Mutations in a nanobody modelled against an ariadne-1-like protein

The target is a potential E3 ubiquitin-protein ligase, ariadne-1-like, from Endopterygota, possibly a single domain of it.

Target sequence: SLFFIFFRYIFKKAVDILCSCRQTLMYTYVFAYYVKKNNQSVIFEDNQKDLESATECLSEYLERDITSENLADIKQKVQDKYRYCDSRRKVLLEHVHEGYEKEWWDYKE

Starting nanobody (VHH), numbered sequentially: EVQLQASGGGLVQAGGSLRLSCAASGSVFYIGGSAWYRQSPGKERELVAKSYYMKTSYADSVKGRFTISNDAAKNTVDLQMNSLKPEDTAVYYCNARVYYRAGGYRYADDVWGQGTQVTVSS

The two are predicted to dock like this:
């Protein structure tokens, strides 16, 4: 039915966003390893922790058993969560870029 | 500077519901985590609900009845209060970690909102 097709698209989009977030986290952990601690890096790492927790939450929703009783609720929560994850991913990358442009980042060694 | 404006309080009958909201002002680009506290006359301020790093916790007296959430589009922190009891009567305060821009830099601060009165009648 149309409802099941639409639900499948939501889950596929959520998986794509989850993968993008994990890729972003991987790259930003490498970035953070080389950055000297300062006011901007502390804020950045707090945002990394938030995104990491959000991706773990999204992954948990995607692993839940789906029933006719909980389908609409899970769909709504998965959509809310992947929108949050994608938004936080973009903010994290924008921070890296802005800090590059404004020379906020001092690098180790 | 950054301020949190609380709203949604008022008088409600026992068993009713209220939704409290705190809206961030200024150059805020996101709210990271938040909490709600309450204080009854003659008592100490107590933590009601907290949400940081996607982990939520609630005081035992409100579990199952209250839900903390945020609205990223509006930069608000909300507390949905259901099945209200006279014992929930208090001044409610929000606290949030806000991320904002000033002088070309990014900042993070923990900011308090003004109290909002909730009164639950029998």

All structures and outcomes here come from structure prediction, and none is a laboratory measurement.

1. R106N, in CDR3, is predicted to bind worse than the reference (the best design so far, here the starting nanobody). R106 forms a salt bridge with target E98, lies against target H95 and W104, and makes a backbone hydrogen bond to target Q40. Asparagine lacks arginine's reach and charge, and the mutant cannot be placed reliably.

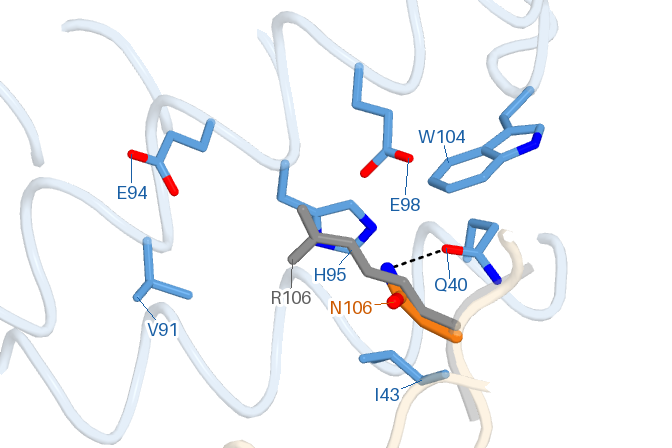
R106N near target Q40, H95, E98 and W104, with the old side chain gray, the new one orange and target residues blue. Throughout, dashed lines are the polar contacts of just the one model drawn; the text goes by what most predictions agree on, which may be fewer bonds.

2. With M54V, in CDR2, the modelled interface deteriorates sharply. The flexible methionine rests against S53, A54, K81 and Y84 of the target's helices. No dependable binding mode emerges with valine, which may be too short and branched to fill that site.

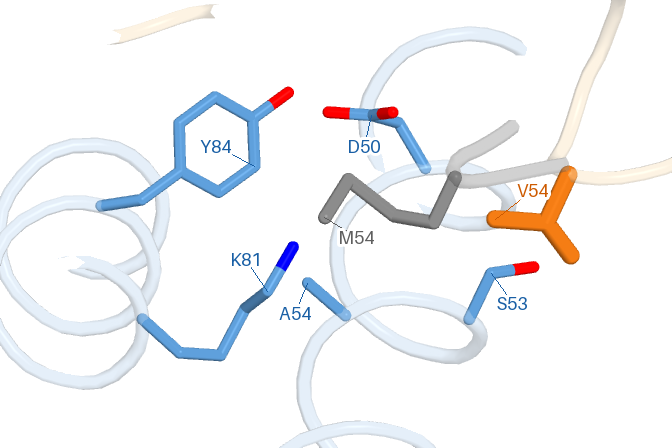
M54V near target S53, A54, K81 and Y84.

3. R106S is expected to reduce affinity greatly, and the binder's position is again uncertain. A small, neutral serine can probably neither cover target H95 and W104 nor reach target E98.

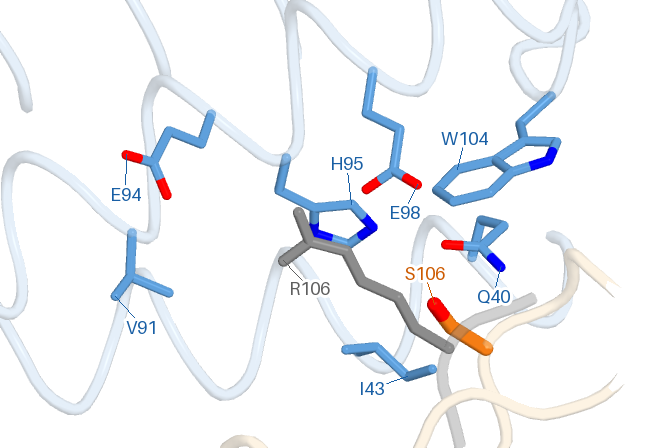
R106S near target H95, E98 and W104.

4. Y105E, in CDR3, is predicted to bind far better and becomes the reference. The tyrosine leans on target W104, whereas glutamate only grazes that residue and target Q40. Elsewhere, binder Y30 gains a hydrogen bond to target Y84. The aromatic contact seems dispensable, but these changes do not explain so large a gain.

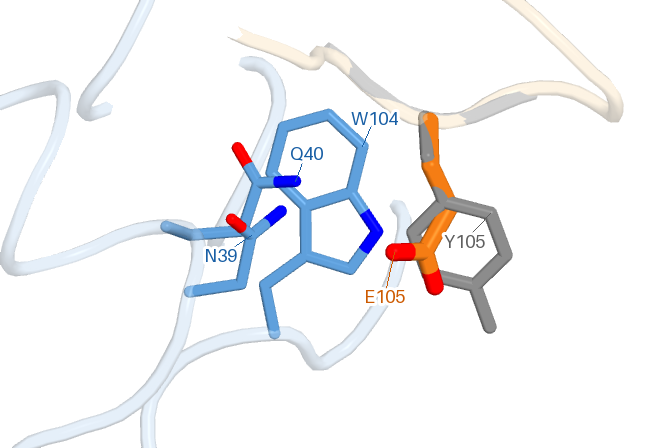
Y105E near target N39, Q40 and W104.

5. Y53Q, in CDR2, leaves the modelled interface about as good as before and is not kept. Glutamine gives up the tyrosine's hydrogen bond to target D46 and its packing against D46 and K49, but still contacts target D50 and S53. Binder Y30 exchanges its bond to target Y84 for contact with N47, binder A108 leaves target I43, and the backbone of binder I31 bonds to target R88. Gains and losses may cancel.

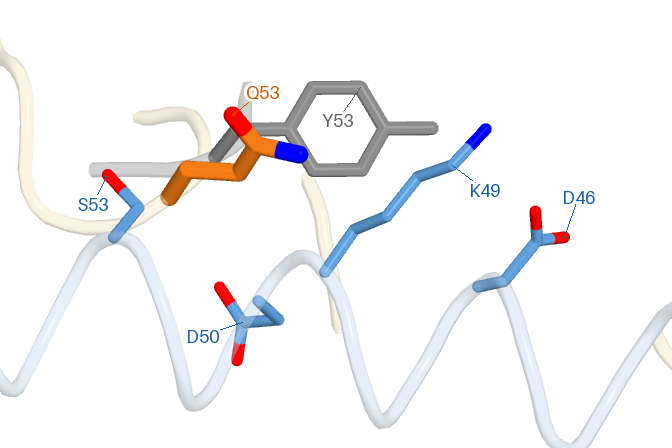
Y53Q near target D46, K49, D50 and S53.

6. The CDR3 mutant Y99N/E105Y/R106E is predicted to bind much worse, with no trustworthy placement. It removes the ring that covers target I43 and hydrogen-bonds to D46, reverses the favorable mutation at binder position 105, and turns the partner of target E98 into a like charge. Each could contribute.

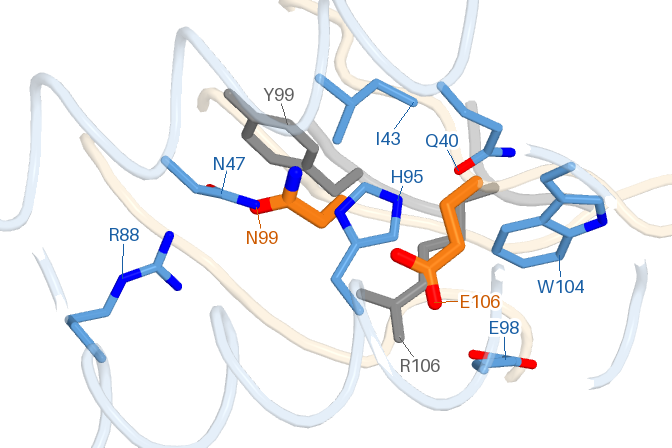
R106E and Y99N near target I43, H95, E98 and W104.

7. Y30G, in CDR1, is expected to enhance affinity and is carried forward. Y30 hydrogen-bonds to target D50 and Y84 and lies against R88, which glycine only brushes. Binder Y53 also loses its packing against target D46. However, binder F29 now contacts target I43 and V91 and makes a backbone hydrogen bond to R88. Removing the bulky ring may let the loop seat its neighbor better.

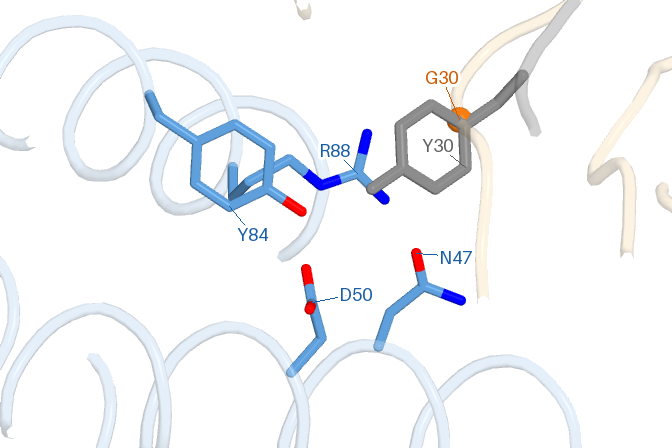
Y30G near target D50, Y84 and R88.

8. The modelled interface deteriorates greatly with Y99R. In place of tyrosine's packing against target I43 and D46, arginine forms salt bridges with target D46 and D50 and a hydrogen bond to N47, but presses against the like-charged target R88. Binder F29 and A108 also leave target I43, and binder R106 loses a backbone bond to target N39. Repulsion and lost nonpolar contact probably outweigh the new ion pairs.

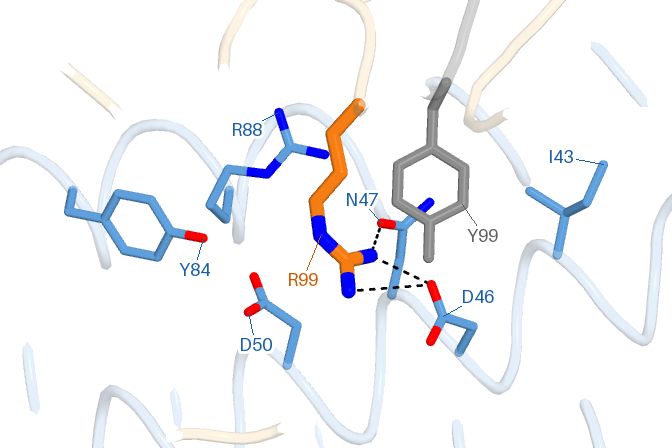
Y99R near target I43, D46, N47, D50 and R88.

9. Y53T/M54Q/G104D, spanning CDR2 and CDR3, is predicted to bind far worse. The nanobody docks differently. Binder positions 53 and 54 leave the helical surface around target D50 and Y84 for the region of target N38, while the backbone at binder position 104 bonds to target R88 instead of K102. No single mutation can be assigned the shift.

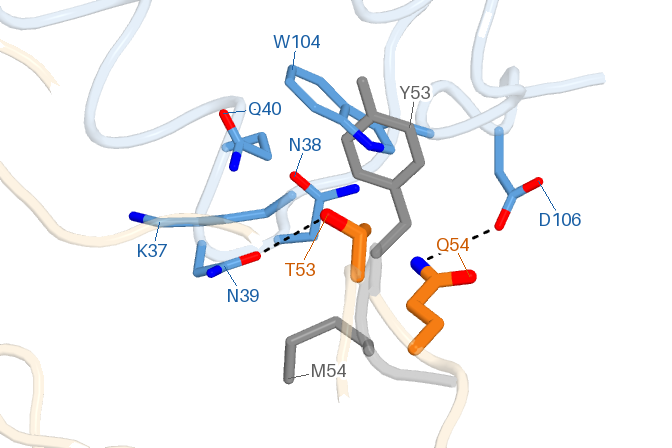
Y53T and M54Q near target N38, N39, W104 and D106, with the old binder laid onto the new pose.

10. D109A, in CDR3, is expected to leave affinity essentially unchanged, and the reference stands. Neither aspartate nor alanine makes a persistent target contact, consistent with a charge that matters little to the interface.

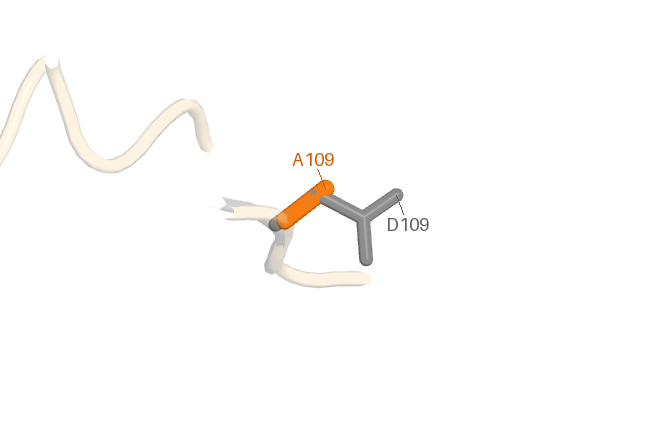
D109A, with no target residue close enough to be drawn.

11. For F29N/G30P/R106D, the modelled interface deteriorates severely and no convincing complex forms. Asparagine removes the ring contacting target I43 and V91, proline restricts the CDR1 backbone, and aspartate offers a negative charge to target E98. Their effects cannot be separated.

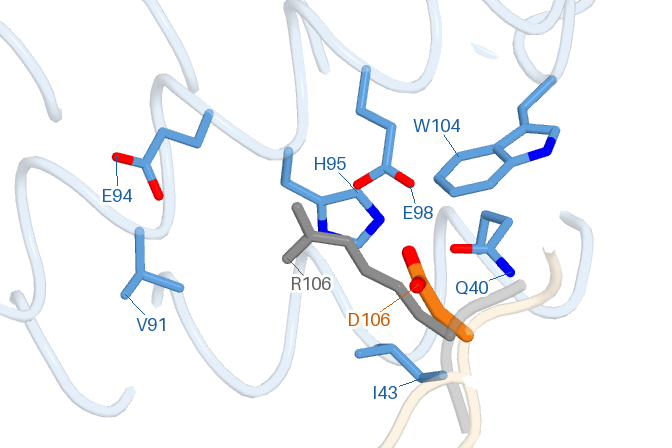
R106D near target H95, E98 and W104, with the mutant laid onto the earlier design's pose.

12. I31Y/Y53E/Y99L, touching every CDR, is expected to reduce affinity greatly, and its placement is unresolved. Binder I31 has no lasting target contact, but Y53 lies against target K49 and D50, and Y99 against target I43 and D46. Losing both rings and adding a carboxylate near target D50 are plausible causes.

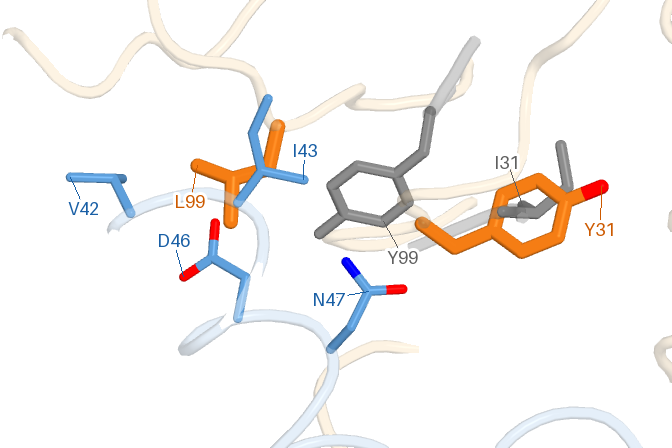
Y99L and I31Y near target V42, I43, D46 and N47, with the mutant laid onto the earlier design's pose.

13. The CDR3 mutant V98L/A108S/D109A is predicted to bind better and becomes the reference. Binder positions 98 and 109 have no stable target contact before or after, and serine merely skims target I43, against which A108 packs. Binder Y53 gains a backbone hydrogen bond to target S53, while binder F29 leaves I43. D109A alone makes little difference, pointing to the other mutations or the combination, but the contacts offer no clear explanation.

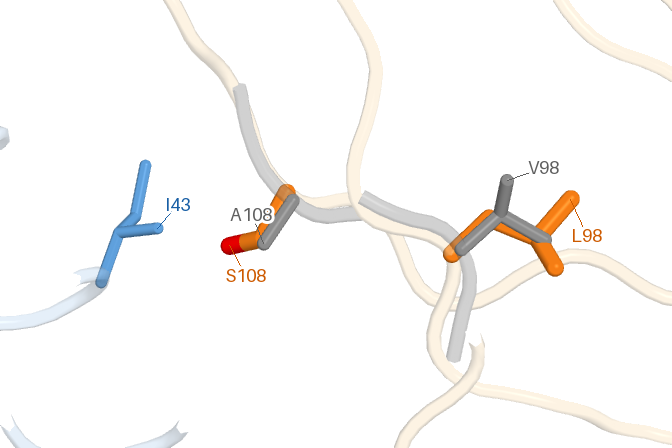
A108S and V98L near target I43.

14. R106M is predicted to bind much worse. Methionine preserves the packing against target H95 and W104 and the backbone bond to Q40, but loses the salt bridge with target E98 and the backbone bond to N39. Length alone seems insufficient, and the missing positive charge is a likely factor, as with asparagine and serine.

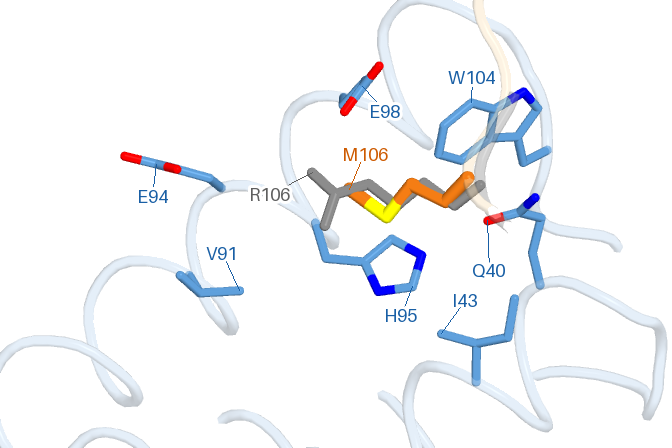
R106M near target Q40, H95, E98 and W104.

15. With G30W/M54W/Y99R, the modelled interface deteriorates drastically, leaving no reliable arrangement. Tryptophans may crowd both CDR1, near target R88, and the methionine's site among target S53, A54, C57 and Y84. Y99R is already strongly unfavorable alone, so their own cost is unknown.

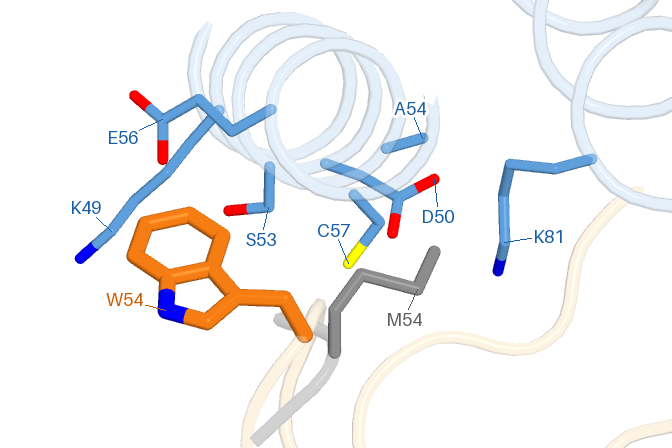
M54W near target S53, A54, C57 and K81, with the mutant laid onto the earlier design's pose.

16. F29S, in CDR1, is expected to reduce affinity. F29 rests on target V91 and makes a backbone hydrogen bond to target R88, and serine sustains neither contact. The ring's nonpolar packing may help hold the backbone in place.

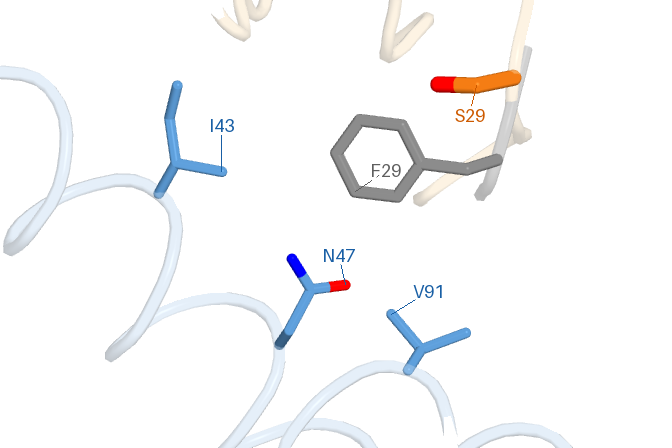
F29S near target I43, N47 and V91.

The best design overall is mutant 13, carrying Y30G, V98L, Y105E, A108S and D109A. It is predicted to bind far better than the starting nanobody, and its interface is modelled with confidence.

Final sequence: EVQLQASGGGLVQAGGSLRLSCAASGSVFGIGGSAWYRQSPGKERELVAKSYYMKTSYADSVKGRFTISNDAAKNTVDLQMNSLKPEDTAVYYCNARLYYRAGGERYSADVWGQGTQVTVSS

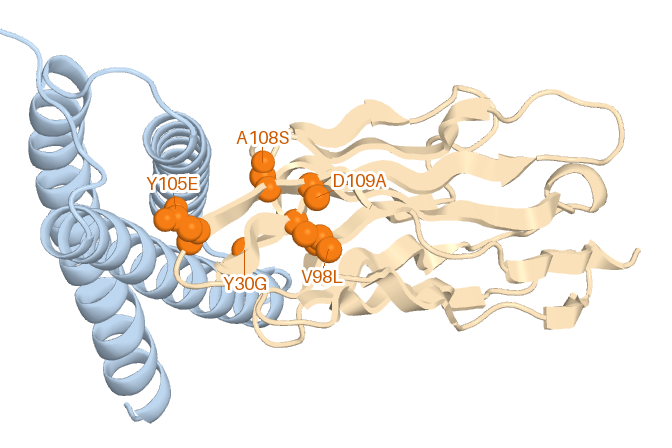
The final complex, with the target pale blue, the binder pale orange and side chains that differ from the start as orange spheres.

Against this target, the predictions favor a long, positive side chain at binder position 106, where arginine both covers target H95 and W104 and pairs with E98. They favor flexible, nonpolar methionine at 54, against target S53, A54, C57 and Y84. Aromatic residues suit 99, where tyrosine covers target I43 and hydrogen-bonds to D46, and 29, where phenylalanine meets target V91.

Tyrosine is less suitable at binder position 30, where glycine is preferred, and at 105, where glutamate in the final model hydrogen-bonds to target Q40 and W104. Position 53 tolerates glutamine and 109 tolerates alanine, while L98 and S108 are supported only in combination. The models argue against neutral replacements at 106, valine at 54, serine at 29, and arginine at 99, where the attraction of target D46 and D50 comes with the nearby positive charge of R88.